# Reading an antibody interface on an RNase H-like domain

A tryptophan sits on a helix of our target, a reverse transcriptase RNase H-like domain-containing protein from Phytophthora, with an arginine and a leucine one turn away. What should an antibody offer such a surface? The structures and binding effects that follow are all computed, not measured.

Target sequence: LAYPDYGLPFKLTTDASKTGLGAVLSQDQGKGDQPIAYASKVNNPTVAKYSISELECLAVVWAVRLFRPHLYGRKFTIVTDHVALKWLMTTKEPAGRLHRWALTLQEFDFEVVYRPGRENQVADALSR

Starting antibody Fv: VH: QVQLVQSGAEVKETGESLNISCKVSGNDFFVHDISWVRQMPGNGLEWMGRIDDLDLEPNYRPSFQGHVTISADKSTSTAYLQWRSLKASDTAMYYCAREGPPSEEIFIFTNALHIWGQGTMVTVSS VL: EIVMTQSPLTLPVTPGAPASISCRSSQSLVNPDGKILLDWYLQKPGQSPQLLIYLASNRASGVPDRFSGSGSGTDFTLKISRVEAEDVGVYYCMQTLGDLDFGQGTRLEIK

Predicted starting complex, target first:
Amino acid sequence: LAYPDYGLPFKLTTDASKTGLGAVLSQDQGKGDQPIAYASKVNNPTVAKYSISELECLAVVWAVRLFRPHLYGRKFTIVTDHVALKWLMTTKEPAGRLHRWALTLQEFDFEVVYRPGRENQVADALSR
Amino acid sequence: QVQLVQSGAEVKETGESLNISCKVSGNDFFVHDISWVRQMPGNGLEWMGRIDDLDLEPNYRPSFQGHVTISADKSTSTAYLQWRSLKASDTAMYYCAREGPPSEEIFIFTNALHIWGQGTMVTVSS
Amino acid sequence: EIVMTQSPLTLPVTPGAPASISCRSSQSLVNPDGKILLDWYLQKPGQSPQLLIYLASNRASGVPDRFSGSGSGTDFTLKISRVEAEDVGVYYCMQTLGDLDFGQGTRLEIK
Repeated sequence: LAYPDYGLPFKLTTDASKTGLGAVLSQDQGKGDQPIAYASKVNNPTVAKYSISELECLAVVWAVRLFRPHLYGRKFTIVTDHVALKWLMTTKEPAGRLHRWALTLQEFDFEVVYRPGRENQVADALSR
Repeated sequence: QVQLVQSGAEVKETGESLNISCKVSGNDFFVHDISWVRQMPGNGLEWMGRIDDLDLEPNYRPSFQGHVTISADKSTSTAYLQWRSLKASDTAMYYCAREGPPSEEIFIFTNALHIWGQGTMVTVSS
Repeated sequence: EIVMTQSPLTLPVTPGAPASISCRSSQSLVNPDGKILLDWYLQKPGQSPQLLIYLASNRASGVPDRFSGSGSGTDFTLKISRVEAEDVGVYYCMQTLGDLDFGQGTRLEIK
């Protein structure tokens, strides 16, 4: 794992399943994209009942809070294989937990890049 | 280093209300649940329920549903366990415990209770 | 609710000897990803519980390597290769597949 360089932009790659969440924090430090940290979380039974779209959003919310020291106050890129995050950030009437998640994400300055699941293999593996 | 600091011991009478607290100290940037665990005198550990830090939605073991209230204040990083009307059978040691490791170097987060408070002894007399 | 049954309930051990504690669950603790959702905790006299083992076999930070966990499905074992005086206390298994359920505890004593 590489040490973080706070002068360079971070990339956050996430994925989710019914059983877990996965995240990779990375940075291109001149030699291509290098991992800074990996994390996974086993979902408890309440969270495991969420829809896959909600779980994909939760993976992002969880990861930005987990890596807040690296990400807060800096522009970064979120890579996900689902469009549910775009829906969450643009919907007029998000309900309940989705509304609160959207508010949490508003603290951060990011752009979203959507990639096929094959390109998210590490985050997908961590979610399992 | 993350610590859970619980409020002090309580001596109460049957029928009184009570609110005990569990403050997460230190600089905590992780999403994590706080659980409450009861230990009646001379007995083992019993999970009562949890509350998530993100949505502040409690989940209860069914036997405790309606008997206690679990809540949290995100701005002070404090979780609470509350009774409206104490019973003698509520006499016990109460622990709060947090999921998630104390070190950022742990890569797998489970529902394991990594960090425990010091406990709050509650004594209820008639 | 998943019933967690420990044996023995009291375990006297000669200092330096190995110890073995069993835990049995009323249903499989293996989740769809193959993870075994079983923890072990130690409560030393007068102290809060502390995590020893998670996911059946992973030692928590700071736990000596004389502690090991094993098992699969419904049968789990905590082993201490050489018991020391500081290991005295009550050991609990706990499942995390559903609501958190503790076993009834095993009191380890030095004889």

Numbering runs sequentially along each chain. Antibody residues carry VH or VL; unprefixed residues, like our tryptophan W62, are the target's. Each mutant is built from and compared with the current lead, initially the starting antibody.

## The helices and the neighbouring strand

In VH, take V to F at position 31 (touching W62 and R65), L to I at 54 (V61, R65, W101) and F to L at 107 (Y38, S40); in VL, D to S at 33 (T19, R128). How would you describe the impact on binding?

Prediction: Strongly negative, most likely. No reliable pose emerges, so we cannot single out a culprit.

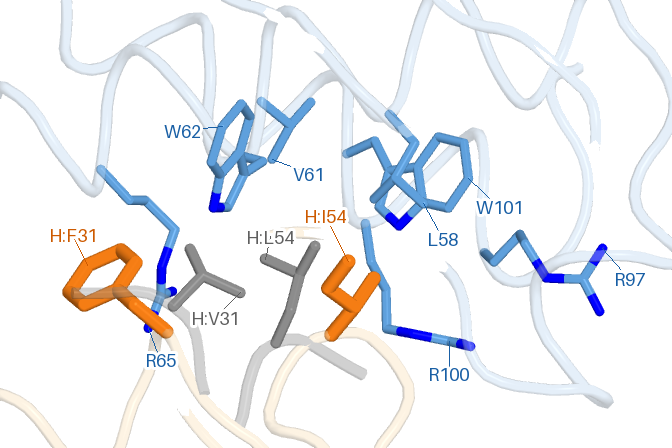
VH L to I at 54 and V to F at 31, overlaid on the earlier pose near W62 and R65, with old side chains gray, new ones orange and target residues blue. The close-ups each come from a single predicted structure, whose polar contacts are dashed; the text counts only contacts that most of the models share.

Now try F to L at VH position 29 (contacting L66, R68, P69), D to Y at VH 55 (R100, W101), D to A at VL 33 (T19, R128) and L to P at VL 97 (grazing P45). Should we consider this a downgrade?

Prediction: Yes, a large one. The antibody cannot be placed with confidence. Tyrosine cannot replace aspartate's salt bridge to R100, which may contribute.

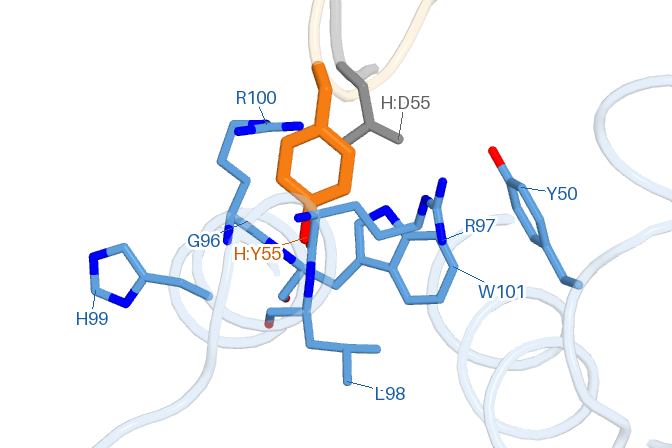
VH D to Y at 55, overlaid on the earlier pose near R100 and W101.

Take F to S at VH position 107 (on Y38 and S40) and, in VL, D to P at 33 (T19, R128), L to K at 37 (V42) and L to Y at 97 (grazing P45). Does this hurt binding?

Prediction: Yes, badly. The pose is uncertain, but serine and lysine plausibly sacrifice hydrophobic packing.

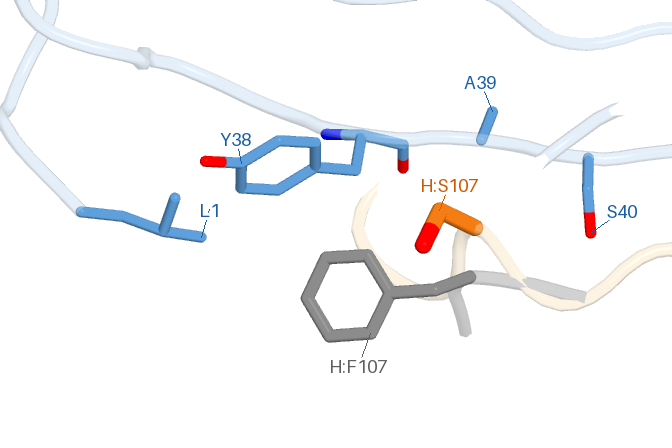
VH F to S at 107, overlaid on the earlier pose near Y38 and S40.

What is the impact of D to N at VH position 55 (paired with R100), E to Y at VH 99 (paired with K41), F to I at VH 109 (on S40 through V42, W62 and L66) and D to V at VL 99 (no lasting contact)?

Prediction: Very negative, most likely. No dependable complex forms, perhaps because salt bridges and a central aromatic ring disappear together.

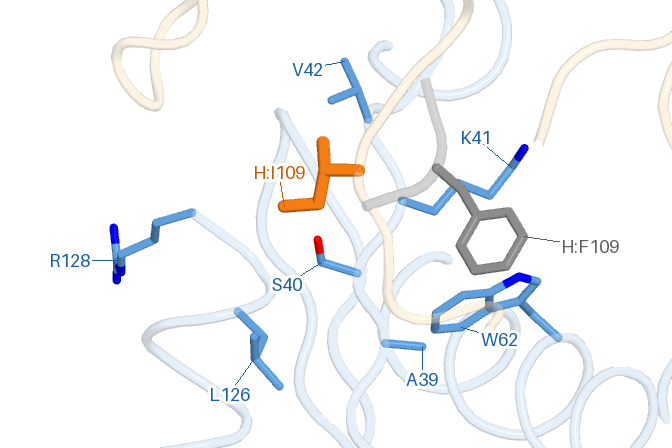
VH F to I at 109, overlaid on the earlier pose near K41 and W62.

Consider F to P at VH position 30 (on L66), D to R at VH 33 (hydrogen-bonded to N44), F to I at VH 107 (Y38, S40) and G to R at VL 98 (grazing P45). Is this mutant a downgrade?

Prediction: Yes, a steep one. The pose is unresolved; extra arginines may suit this already basic site poorly.

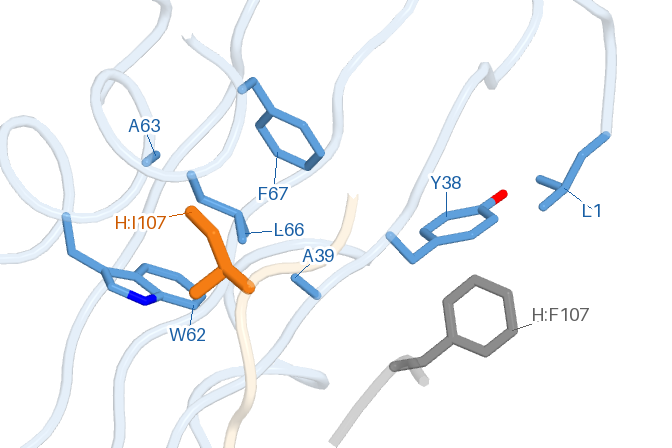
VH F to I at 107, overlaid on the earlier pose near Y38 and F67.

Does it hurt to combine V to F at VH position 31 (on W62 and R65), F to L at VH 107 (Y38, S40), I to L at VH 108 (brushing S40) and D to N at VL 33 (T19, R128)?

Prediction: Yes, severely. Without a trustworthy pose, crowding at VH 31 is only a suspicion.

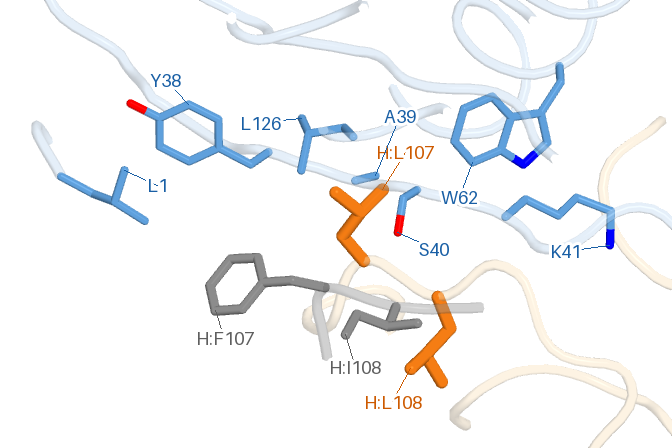
VH F to L at 107 and I to L at 108, overlaid on the earlier pose near Y38 and S40.

## The T19 loop and the helical face

Take F to L at VH position 29 (on L66, R68, P69), T to I at VH 110 (brushing V42), P to E at VL 32 (T19) and D to S at VL 33 (T19, R128). How would you describe the impact?

Prediction: Positive, most likely, and this mutant becomes the current lead. VL S33 preserves the hydrogen bond to T19, where VL N31 now packs and VL E32 only brushes. VH I110 still grazes V42, VH L29 has no stable contact, and VH D55 stops packing against W101. These contacts do not clearly explain the gain.

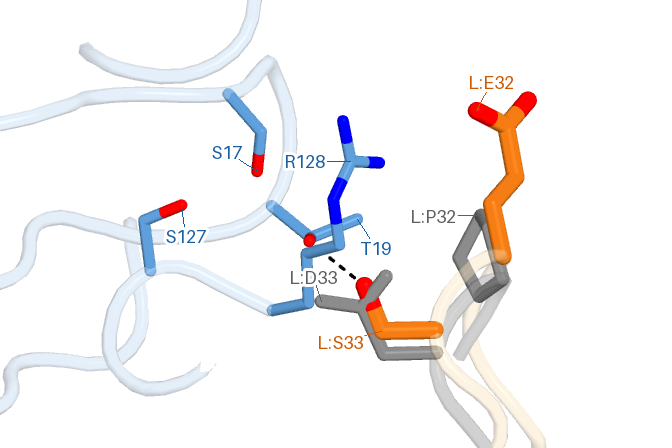
VL D to S at 33 and P to E at 32, beside T19 and R128.

From this lead, try V to Y at VH position 31 (on R65), L to I at VH 54 (V61, R65, W101), I to H at VH 108 (brushing S40) and E to S at VL 32 (brushing T19). Should we call it a downgrade?

Prediction: Yes, a large one. No convincing pose appears, and again a ring at VH 31 may be too bulky.

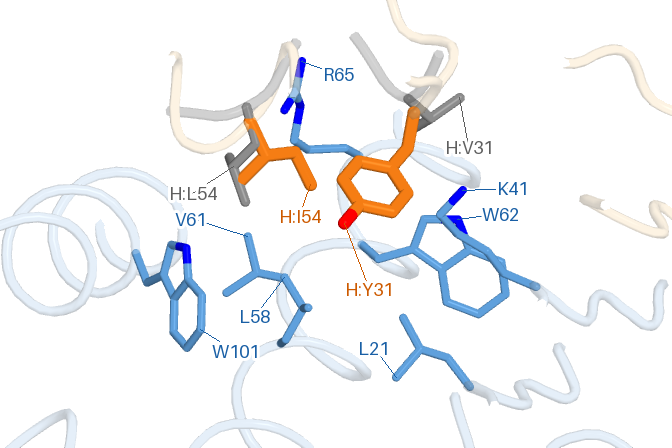
VH L to I at 54 and V to Y at 31, beside W62 and R65.

Does binding suffer from L to Y at VH position 54 (on V61, R65, W101), F to M at VH 107 (now A39, S40, L66, F67), S to N at VL 33 (T19, R128) and L to V at VL 37 (grazing V42)?

Prediction: Yes, greatly. Placement is uncertain; tyrosine may not fit between the helices.

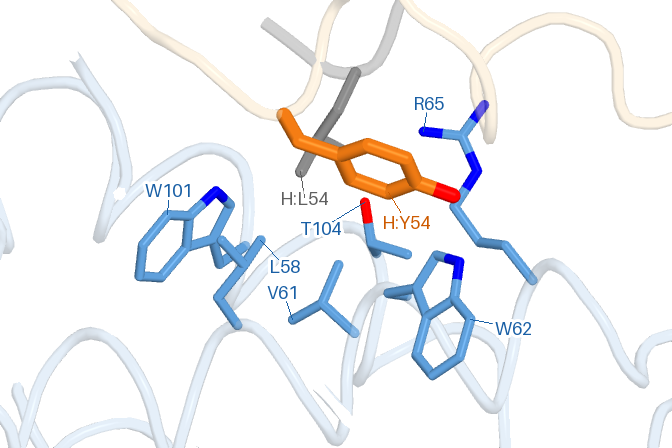
VH L to Y at 54, beside V61, R65 and W101.

What impact would you expect from F to Y at VH position 30 (backbone bonded to R65), D to Y at VH 55 (R100, W101), F to L at VH 107 (A39, S40, L66, F67) and K to D at VL 35 (V42, R128)?

Prediction: Negative, most likely. VH Y30 meets L66, VH Y55 meets L58 and W101, and VH L107 keeps the backbone bond to S40. Losing VH 55's salt bridge and VL 35's hydrogen bond to R128 may outweigh VH E57's new links to Y50 and R97.

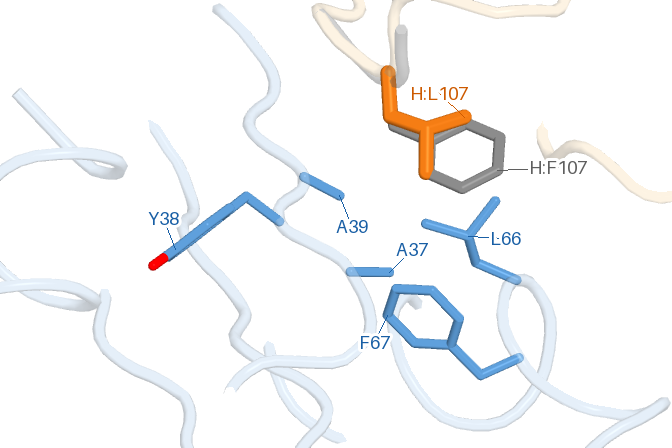
VH F to L at 107, beside Y38, A39 and F67.

Consider L to W at VH position 54 (on V61, R65, W101), N to V at VH 111 (N44), E to S at VL 32 (brushing T19) and S to F at VL 33 (T19, R128). Would this be a downgrade?

Prediction: Yes, a severe one. No pose is credible, possibly because large rings crowd both patches.

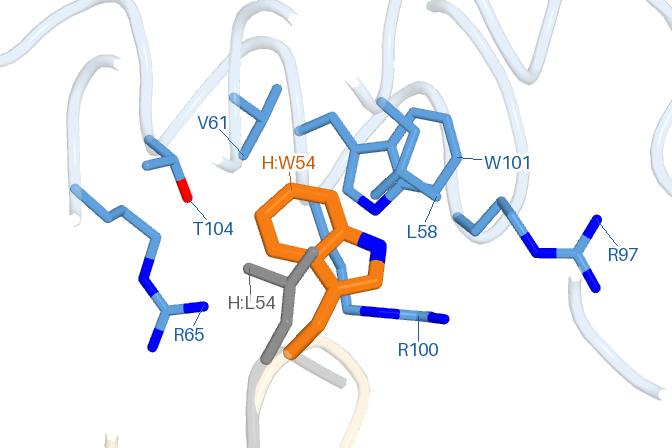
VH L to W at 54, overlaid on the earlier pose near V61 and W101.

Take V to F at VH position 31 (on R65) and F to L at VH 107 (A39, S40, L66, F67), with the reversions I to T at VH 110 (brushing V42) and E to P at VL 32 (brushing T19). Does this hurt?

Prediction: Yes, badly. The pose is unresolved, as with each earlier enlargement of VH V31, which suggests limited room there.

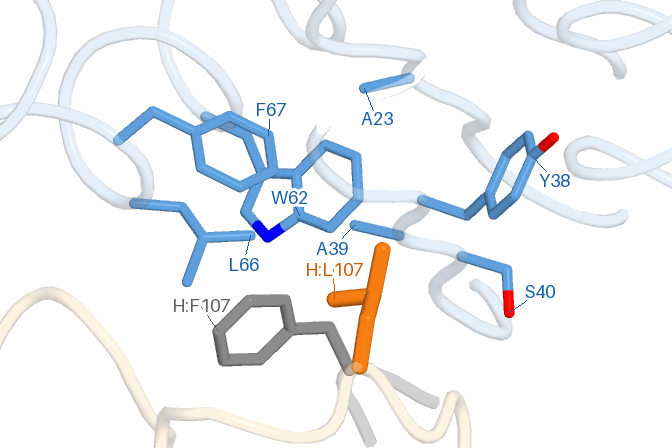
VH F to L at 107, overlaid on the earlier pose near A39 and F67.

## The arginines and the hydrophobic patches

How would you rate D to G at VH position 53 (paired with R65), D to Q at VH 55 (R100, W101), I to T at VH 108 (brushing S40) and G to S at VL 98 (brushing P45)?

Prediction: Strongly negative, most likely. VH G53 hardly reaches R65, while VH Q55 lies against R97 and W101 and makes a backbone hydrogen bond with R100. Neither keeps its salt bridge, a likely cause, and VH L54 shifts from V61 and W101 to W62.

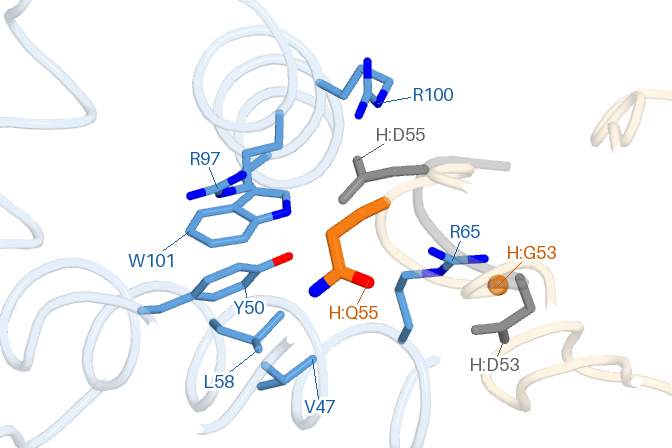
VH D to Q at 55 and D to G at 53, beside R65, R100 and W101.

Try D to N at VH positions 53 and 55 (paired with R65 and R100, respectively), I to V at VH 110 (brushing V42) and N to D at VL 31 (on T19). Should this count as a downgrade?

Prediction: Yes, a large one, with no reliable pose. Asparagine keeps aspartate's shape without its charge, so charge probably matters, though the other mutations could contribute.

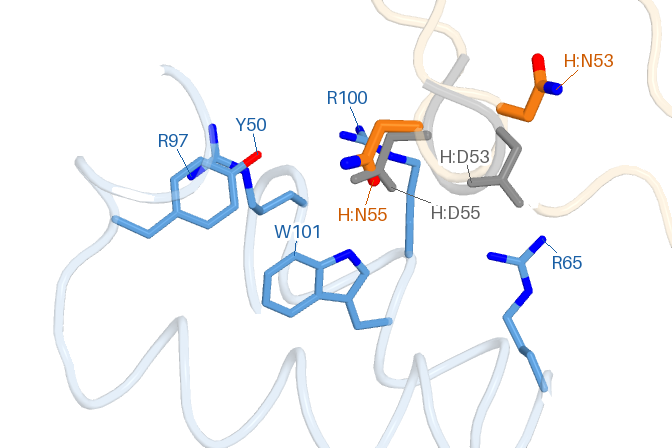
VH D to N at 53 and 55, overlaid on the earlier pose near R65 and R100.

Within VH, take V to L at position 31 (on R65), R to D at 50 (N44), D to M at 55 (R100, W101) and I to N at 108 (brushing S40). Does binding suffer?

Prediction: Yes, greatly. No pose is dependable, and familiar suspects return: bulk at VH 31 and lost charge at VH 55.

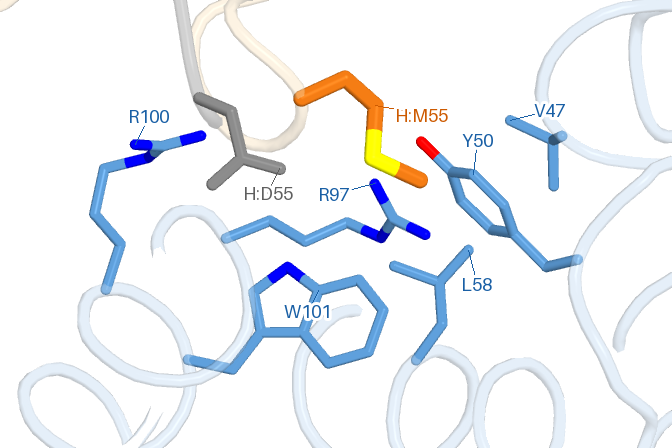
VH D to M at 55, beside R100 and W101.

What is the impact of F to N at VH position 30 (backbone bonded to R65), L to I at VH 54 (V61, R65, W101), F to L at VH 107 (A39, S40, L66, F67) and L to A at VL 97 (grazing P45)?

Prediction: Positive, most likely, making this the current lead. VH N30 and VH L107 keep their backbone bonds, the latter resting on A39 and F67, and VL A97 still grazes P45. VH I54 settles against W62 and R65, while VH D55 regains its W101 packing. A better fit around the intact aspartates may explain the gain, but no mutation is tested alone.

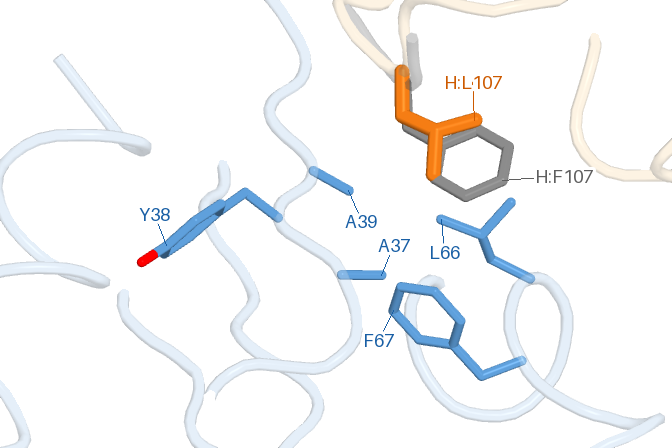
VH F to L at 107, beside A39, L66 and F67.

From this lead, try I to M at VH position 54 (on W62 and R65), L to F at VH 107 (A39, S40, F67), K to Q at VL 35 (V42, R128) and L to S at VL 37 (grazing V42). Is it a downgrade?

Prediction: Yes, a large one. VH F107 adds contacts with Y38 and L66, and VH M54 reaches L58 and V61. However, VH D55 loses W101, VH E57 loses its R100 salt bridge, and both mutated VL residues largely let go. Those losses probably dominate.

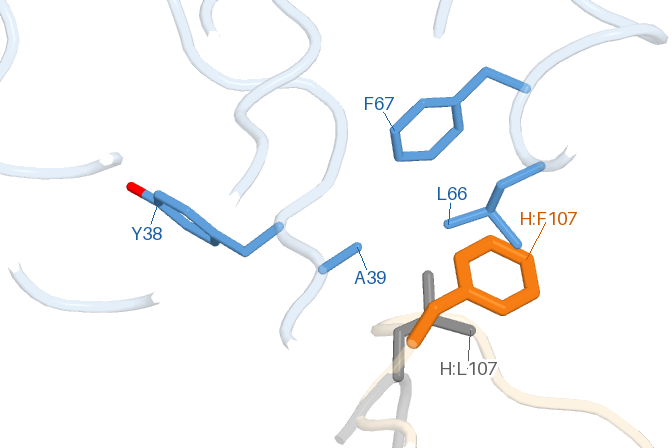
VH L to F at 107, beside Y38, L66 and F67.

## The whole interface

The best design is the current lead, predicted to bind far better than the start. In VH it carries F to L at position 29, F to N at 30, L to I at 54, F to L at 107 and T to I at 110. In VL it carries P to E at 32, D to S at 33 and L to A at 97. Several of these also appear in losing mutants, so a combination's result is no verdict on each member.

Final sequence: VH: QVQLVQSGAEVKETGESLNISCKVSGNDLNVHDISWVRQMPGNGLEWMGRIDDIDLEPNYRPSFQGHVTISADKSTSTAYLQWRSLKASDTAMYYCAREGPPSEEILIFINALHIWGQGTMVTVSS VL: EIVMTQSPLTLPVTPGAPASISCRSSQSLVNESGKILLDWYLQKPGQSPQLLIYLASNRASGVPDRFSGSGSGTDFTLKISRVEAEDVGVYYCMQTAGDLDFGQGTRLEIK

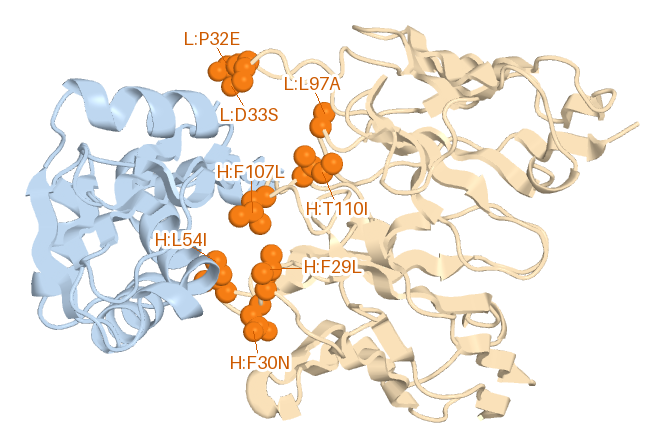
The final complex, with the target pale blue, the antibody pale orange and side chains that differ from the start as orange spheres.

What, then, does this target want? Along the helices, the predictions favor acidic side chains at VH 53, 55 and 57, facing R65 and R100, and compact hydrophobic ones against W62: valine at VH 31 and isoleucine at VH 54. Along the strand, they favor backbone pairing with S40 and V42, with leucine at VH 107 against A39 and F67 and phenylalanine at VH 109 against W62 and L66. Near T19 and R128, they favor hydrogen bonds from serine at VL 33 and lysine at VL 35.

Although every mutation here comes with others, the predictions argue against enlarging VH 31, placing aromatic rings at VH 54, neutralizing VH 53 or 55, and replacing VL K35.